# Mutating a nanobody against a Spirochaetaceae transcriptional regulator

The target is a transcriptional regulator from Spirochaetaceae, or possibly one domain of it.

Target sequence: MVQRFYFIEENEEIAGVYMDREIAREEAVYLKEDHPLDHFKLYSLTMAELENYPDEFDFAEDAGLVQHI

Starting nanobody, numbered sequentially along the chain: QVQLQESGGGLVQAGGSLRLSCAASGNTFIINIEGWYRQAPGKERELVASITSGGSTNYADSVKGRFTISRDNAKNTVYLQMNSLKPEDTAVYYCAADSVYDRATGSFPTLGADYWGQGTQVTVSS

Predicted structure:
Amino acid sequence: MVQRFYFIEENEEIAGVYMDREIAREEAVYLKEDHPLDHFKLYSLTMAELENYPDEFDFAEDAGLVQHI
Amino acid sequence: QVQLQESGGGLVQAGGSLRLSCAASGNTFIINIEGWYRQAPGKERELVASITSGGSTNYADSVKGRFTISRDNAKNTVYLQMNSLKPEDTAVYYCAADSVYDRATGSFPTLGADYWGQGTQVTVSS
């Protein structure tokens, strides 16, 4: 019921956003293998929470997953 | 594959102390050990103590002031110090971890814990 978005952060910059937890985890593992010296984080926000995180909102909007109006 | 291993359980007299440890192994670079749950016979599993990646802690009312959760980031290990133990603390204690935390709350979604340990028995005799 609650819509949730999963973000990958690479060296303190948002590098990806996904709506499926396992896809996000698999991509994070792939990126770490490809860039082993980079620092990665995997975290989430609900749709309601996302409205208070403008950088994440804009990234998700650019990816076509959310819309302002 | 990620595995969680609890240790430090056992039999102790009421008023005694135990220290539980939880360590993660395997492909662990994105794993956040979230804390400790317990399950007594015939009861549902309940949260005992949690710790965020930033070090903020939360405790069940029944253990506040007696139990302390802590984290050793260098060892990727989370501890539960249990003091002033009571017979009602008797349960199997599980650690849990999630690869994905909620950034707004600093917690893990209640339905989202990805990994559970096998459990360690704590028995407190009167």
């Amino acid at each position: 019921m609650v819509q949730r978005f999963y973000f990958i952060e690479e060296n303190e910059e948002i590098a990806g956003v996904y709506m499926d937890r396992e896809i996000a985890r698999e991509e994070a593992v792939y990126l770490k293998e490809d860039h082993p010296l980079d620092h990665f984080k995997l975290y989430s926000l609900t749709m309601a929470e996302l409205e208070n995180y403008p950088d994440e909102f804009d990234f998700a909007e650019d990816a076509g997953l959310v819309q302002h109006i | 594959q990620v595995q969680l291993q609890e240790s430090g359980g056992g039999l102790v007299q009421a008023g005694g102390s135990l220290r539980l440890s939880c360590a993660a192994s395997g492909n662990t670079f994105i794993i956040n050990i979230e804390g400790w749950y317990r399950q007594a016979p015939g009861k549902e599993r309940e949260l005992v103590a949690s710790i965020t990646s930033g070090g903020s802690t939360n405790y069940a009312d029944s253990v506040k002031g007696r139990f302390t959760i802590s984290r050793d980031n260098a060892k990727n290990t989370v501890y539960l110090q249990m003091n002033s133990l009571k017979p009602e603390d008797t349960a199997v204690y599980y650690c849990a971890a999630d690869s994905v935390y909620d950034r707004a709350t600093g917690s893990f979604p209640t339905l989202g814990a990805d990994y559970w340990g096998q459990g360690t028995q704590v028995t407190v005799s009167s």

All structures and effects on binding here are computed estimates, untested by experiment.

## Round 1

Problem: With the starting nanobody as baseline, do S99T, V100E and P109F leave predicted binding intact?

Solution: No, they impair it. In the binder's CDR3 loop, Val100 nestles against target Tyr6, Arg21, Leu42, Tyr43 and Ser44, Pro109 rests on target Arg4, and Ser99 grazes target Arg25 and Leu42. The variant cannot be placed reliably. Burying glutamate's charge in valine's niche is one plausible cause.

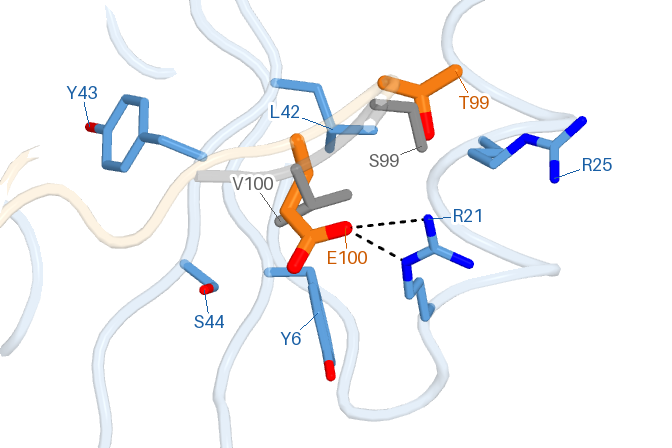
V100E and S99T near target Tyr6, Arg21, Arg25 and Leu42, with old side chains gray, new ones orange and target residues blue. Dashes in these pictures mark polar contacts in a single prediction; some don't hold up in repeat predictions, and the text doesn't count them.

## Round 2

Problem: Can the N32L, T110G variant out-bind the baseline in the model?

Solution: Yes, by a wide margin, and it becomes the baseline. Binder Asn32, in CDR1, has no lasting contact, whereas leucine lies against target Lys41 and Leu42, whose hydrocarbon portions suit a nonpolar partner. Binder position 110 goes from no stable contact to brushing target Arg4, and glycine may let the loop relax. Either mutation could supply the gain.

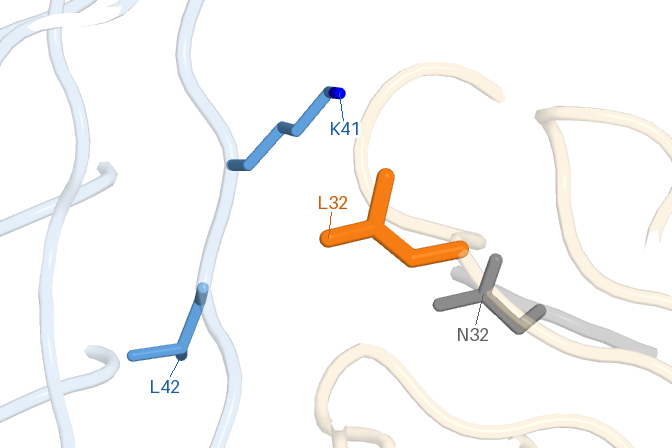
N32L beside target Lys41 and Leu42.

## Round 3

Problem: Plainly, do D98N, G110L and D114Q help or harm predicted binding?

Solution: They harm it badly. Binder Asp98 and Asp114 each form salt bridges with target Arg21 and Arg25. Amides cannot replace those charges, which probably outweighs any relief of repulsion between Asp114 and target Glu22. Leu110 also adds bulk near target Arg4. No dependable bound structure emerges.

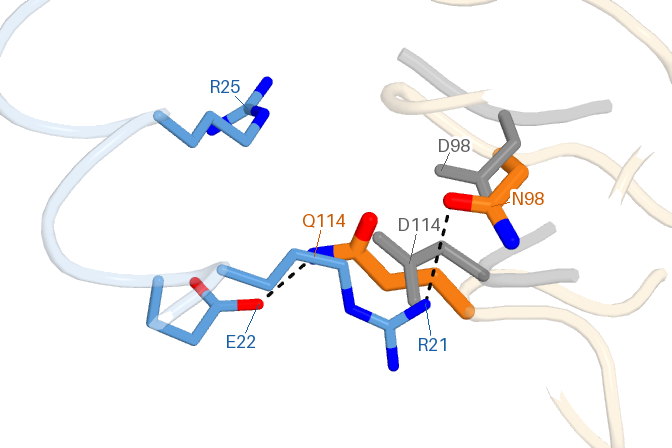
D114Q and D98N with target Arg21, Glu22 and Arg25.

## Round 4

Problem: Would you expect D98E, V100L and D102S to destabilise the complex?

Solution: Yes, severe destabilisation is predicted, leaving the binder's placement uncertain. Ser102 lacks the charge with which Asp102 bridges to target Arg4. Glu98 and Leu100 keep their chemistry but grow by a carbon, and may fit poorly around target Arg21.

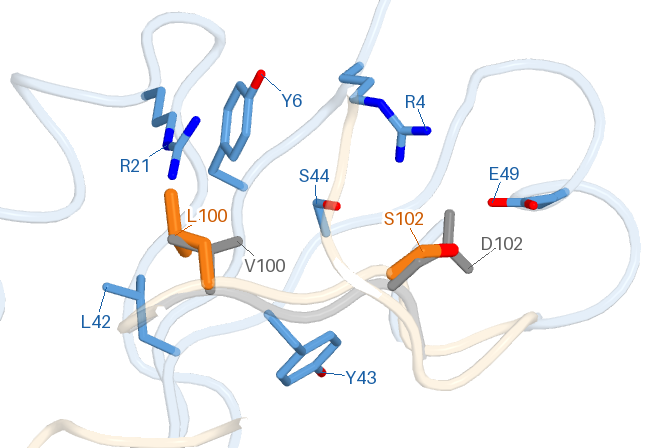
V100L and D102S with target Arg4, Tyr6, Arg21, Leu42 and Glu49.

## Round 5

Problem: What's the verdict on Y101L, D102Y and G110E?

Solution: Unfavourable, with much weaker predicted binding. Binder Tyr101 leans on target Tyr43 while its backbone pairs with target Ser44. The mutations remove that ring, take away the acid facing target Arg4 and replace a flexible glycine. The new acid at 110 apparently cannot compensate, though the variant's contacts are unresolved.

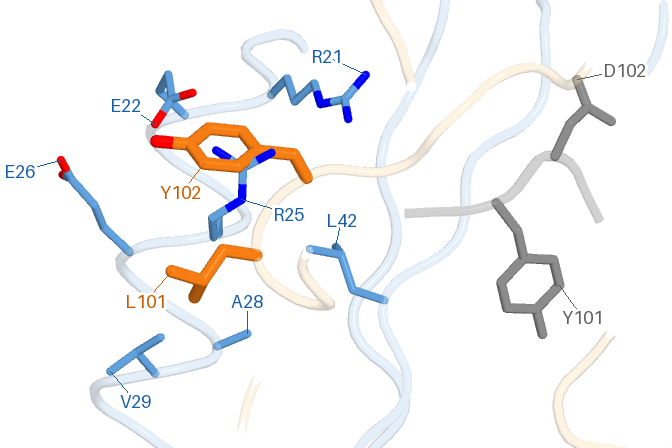
Y101L and D102Y, with the variant overlaid on the earlier design's pose, and target Arg21, Glu22, Arg25 and Leu42.

## Round 6

Problem: Is modelled binding enhanced by R103I and P109I?

Solution: No, it is greatly diminished, with no convincing bound arrangement. Binder Arg103 lies along target Tyr43, Leu45 and Tyr53, hydrogen-bonds to Tyr43, pairs backbones with Ser44 and forms a salt bridge with Glu56. Isoleucine has neither its reach nor its charged tip. Losing the rigid Pro109 against target Arg4 may add to the cost.

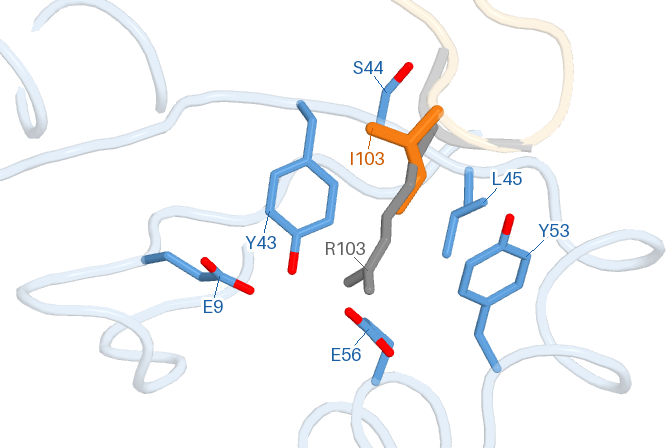
R103I among target Tyr43, Leu45, Tyr53 and Glu56.

## Round 7

Problem: Do D98E and S99Q leave predicted binding intact?

Solution: No, they sharply impair it. In the baseline, binder Ser99 hydrogen-bonds to target Arg25, which also pairs with binder Asp98. Both replacements are polar but longer, suggesting that spacing matters here. The variant's structure is too uncertain to confirm this.

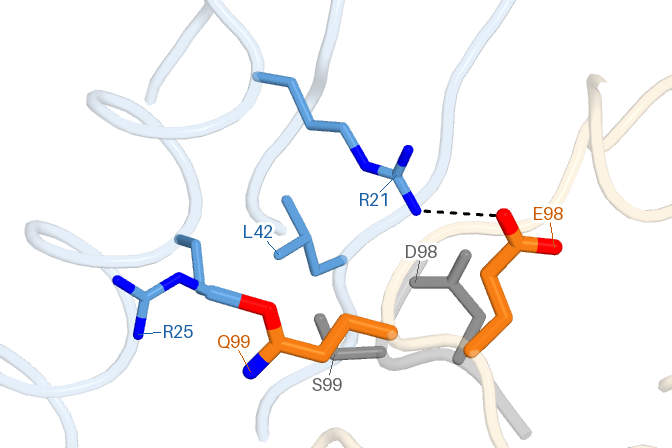
S99Q and D98E near target Arg21, Arg25 and Leu42.

## Round 8

Problem: Can the D102S, A104I, D114L variant out-bind the baseline?

Solution: No, it is predicted to fall far short, and finds no clear position on the target. Two acids disappear: Asp102, which pairs with target Arg4, and Asp114, which pairs with target Arg21 and Arg25. Isoleucine may also crowd the spot where the small Ala104 meets target Glu49 and Tyr53.

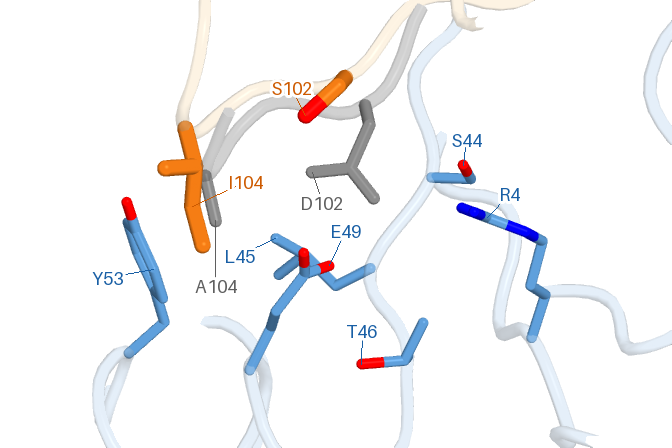
A104I and D102S with target Arg4, Glu49 and Tyr53.

## Round 9

Problem: Do D98E, S99R and D114M help or harm?

Solution: They do great harm to predicted binding. Arg99 puts positive charge where serine hydrogen-bonds to target Arg25, Met114 removes a neighbouring acid, and Glu98 lengthens the remaining one. Repulsion from target Arg21 and Arg25 is a reasonable inference, although no trustworthy complex is available to inspect.

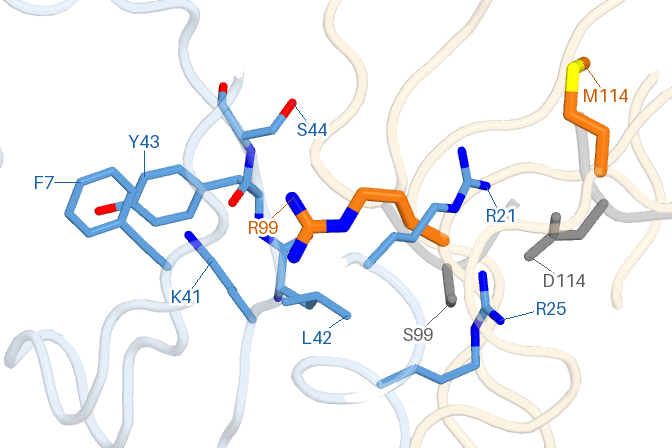
S99R and D114M, with the variant superimposed on the earlier design's pose, and target Arg21, Arg25, Leu42 and Tyr43.

## Round 10

Problem: Would you expect E34M and S99T to destabilise the complex?

Solution: Yes, the modelled complex is less stable. Neither glutamate nor methionine at binder position 34 steadily touches the target, and Thr99 keeps serine's hydrogen bond to target Arg25. Binder Tyr101 loses one backbone hydrogen bond to target Ser44, but the contacts offer no clear explanation.

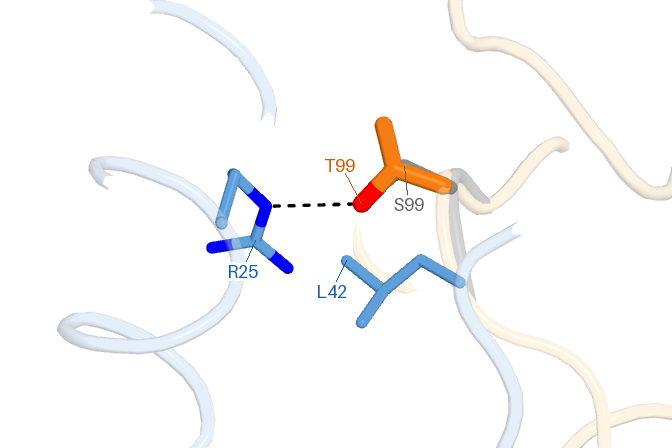
S99T beside target Arg25 and Leu42.

## Round 11

Problem: What's the verdict on D98E and G110Q?

Solution: Strongly unfavourable for predicted binding, with no settled placement. Glu98 preserves the charge facing target Arg21 and Arg25 but may misalign it. Gln110 adds a side chain where glycine just skims target Arg4, perhaps restricting the loop. Either could be responsible.

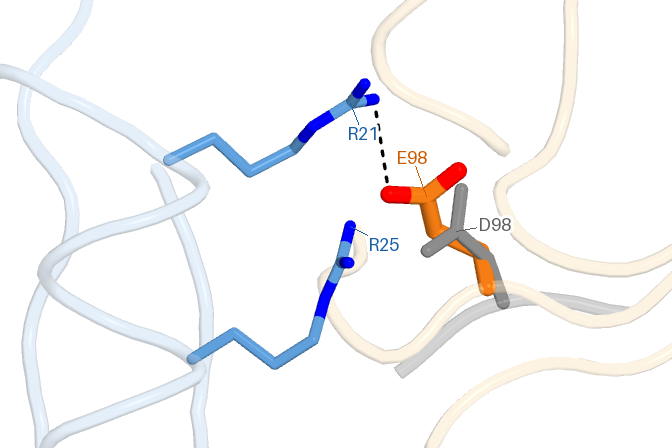
D98E with target Arg21 and Arg25.

## Round 12

Problem: Is computed binding enhanced by D98E, R103M and P109G?

Solution: No, it is much diminished, and the new contacts cannot be established. Methionine could mimic the hydrocarbon stem of Arg103, but not its polar bonds to target Tyr43 and Glu56. Gly109 gives up the ring resting on target Arg4, and Glu98 again lengthens the acid facing target Arg21 and Arg25.

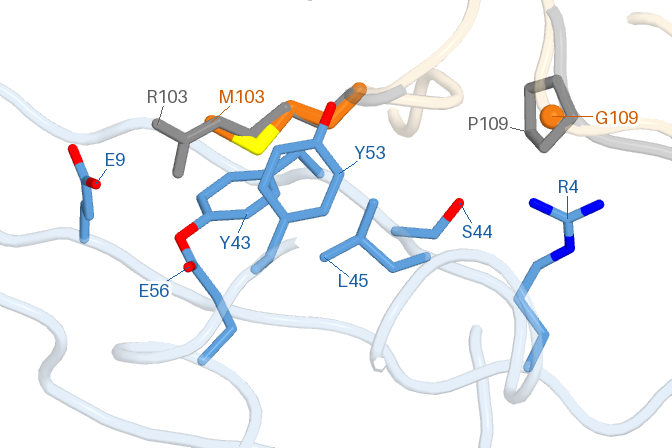
R103M and P109G with target Arg4, Tyr43, Tyr53 and Glu56.

## Round 13

Problem: Do F29K, I30S and G106N leave predicted binding intact?

Solution: Yes, and they improve it, so all three join the baseline. Binder Phe29 contacts target Lys32, whereas Lys29 has no steady partner. Binder positions 30 and 106 have none before or after, and Tyr101 loses one backbone hydrogen bond to target Ser44. Binder Asp114 no longer sits near the like-charged target Glu22, which may help. Otherwise, the contacts leave the gain unexplained.

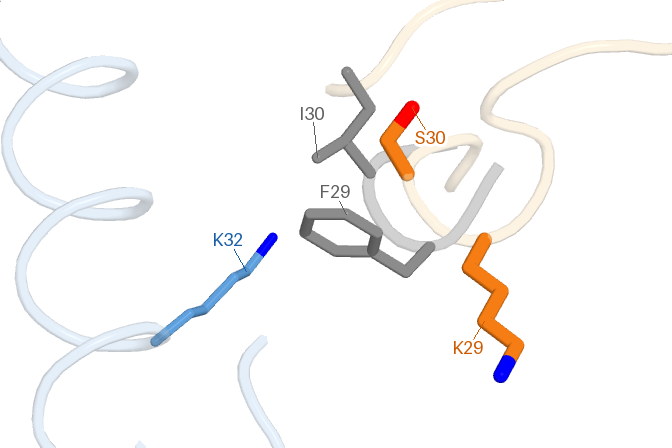
F29K and I30S with target Lys32.

## Round 14

Problem: Can the L32H, R103M, P109L variant out-bind this baseline?

Solution: No, it falls far short in the prediction, without a well-defined binding mode. Histidine is more polar than the leucine lying against target Lys41 and Leu42, Met103 cannot form the salt bridge to target Glu56, and Leu109 removes proline's constraint beside target Arg4. Their separate costs are unknown.

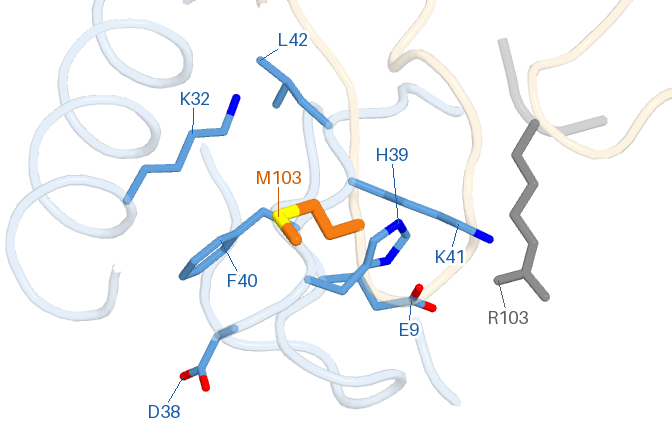
R103M, with the variant overlaid on the earlier design's pose, and target Glu9, Phe40, Lys41 and Leu42.

## Round 15

Problem: Plainly, do S99T and R103A help or harm modelled binding?

Solution: They harm it severely. Ala103 retains the backbone pairing with target Ser44 and contact with Tyr43 and Leu45, but loses the Glu56 salt bridge, the Tyr43 hydrogen bond and the Tyr53 packing. Thr99 loses serine's hydrogen bond to target Arg25, merely brushing it and Leu42. Backbone pairing apparently cannot make up for these side-chain losses.

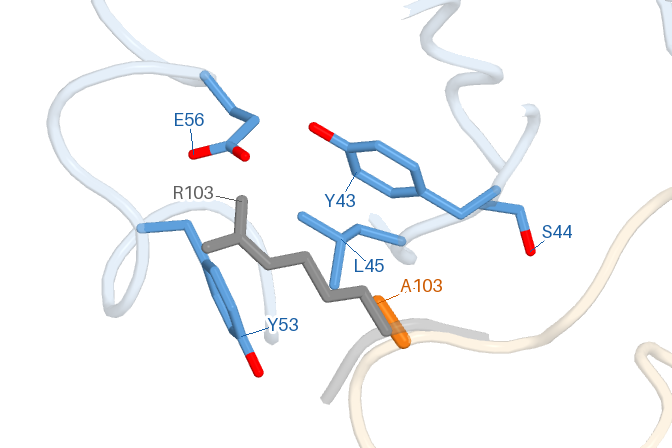
R103A with target Tyr43, Ser44, Leu45, Tyr53 and Glu56.

## Round 16

Problem: Would you expect S30I, L32N and L111G to destabilise the complex?

Solution: No, predicted stability stays about the same, and the baseline stands. Binder Ile30 gains a faint contact with target Lys32, while binder Asn32 trades leucine's packing for light touches on target Phe40, Lys41 and Leu42. Position 111 has no steady contact either way. Perhaps Leu32 matters less than round 2 suggests, or the other mutations offset its loss.

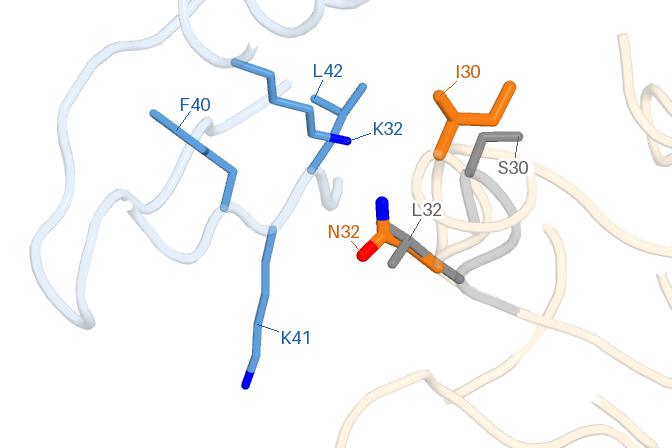
L32N and S30I near target Lys32, Phe40, Lys41 and Leu42.

## Round 17

Problem: What's the verdict on S56G, A104G and L111G?

Solution: Favourable: predicted binding improves, and all three are kept. Ala104 sits against target Glu49 and Tyr53, whereas Gly104 only grazes these, Ser44 and Leu45. Meanwhile, binder Arg103 gains a backbone hydrogen bond to target Tyr53, possibly because the adjacent glycine lets the loop adjust. Binder positions 56 and 111 have no lasting contacts before or after, but could contribute indirectly.

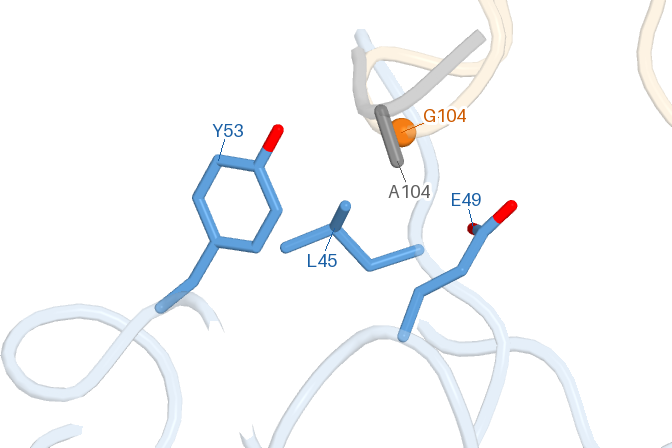
A104G beside target Leu45, Glu49 and Tyr53.

## The best design

The round 17 variant is the best overall, with far better predicted binding than the start and a confidently modelled interface. It carries F29K, I30S, N32L, S56G, A104G, G106N, T110G and L111G.

Final sequence: QVQLQESGGGLVQAGGSLRLSCAASGNTKSILIEGWYRQAPGKERELVASITSGGGTNYADSVKGRFTISRDNAKNTVYLQMNSLKPEDTAVYYCAADSVYDRGTNSFPGGGADYWGQGTQVTVSS

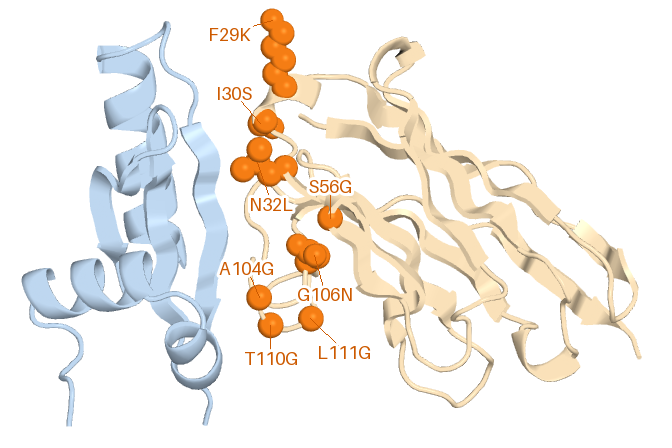
The whole final complex, with the target pale blue, the binder pale orange and side chains that differ from the start as orange spheres.

## What this target wants

The predictions favour preserving the core of CDR3, although every round combines mutations, so preferences at single positions are inferences. Short acids suit the target's arginines: binder Asp98 pairs with Arg21, Asp114 with Arg21 and Arg25, and Asp102 with Arg4. Binder Ser99 adds a small hydroxyl partner for Arg25.

Compact, nonpolar Val100 fits against target Tyr6, Arg21 and Leu42, aromatic Tyr101 meets target Tyr43, and Pro109 rests on target Arg4. Binder Arg103 supplies both a long stem for packing and a positive tip for target Glu56, and it joins Tyr101 in pairing backbones with target Ser44.

The predicted gains come from around this core, in combinations that include glycines at binder positions 56, 104, 110 and 111 and polar residues at 29, 30 and 106. Binder Leu32 adds nonpolar contact with target Lys41 and Leu42 but may be dispensable. The predictions argue against neutralising the three acids, enlarging the side chains at 98 to 100, or replacing Arg103 with a nonpolar residue.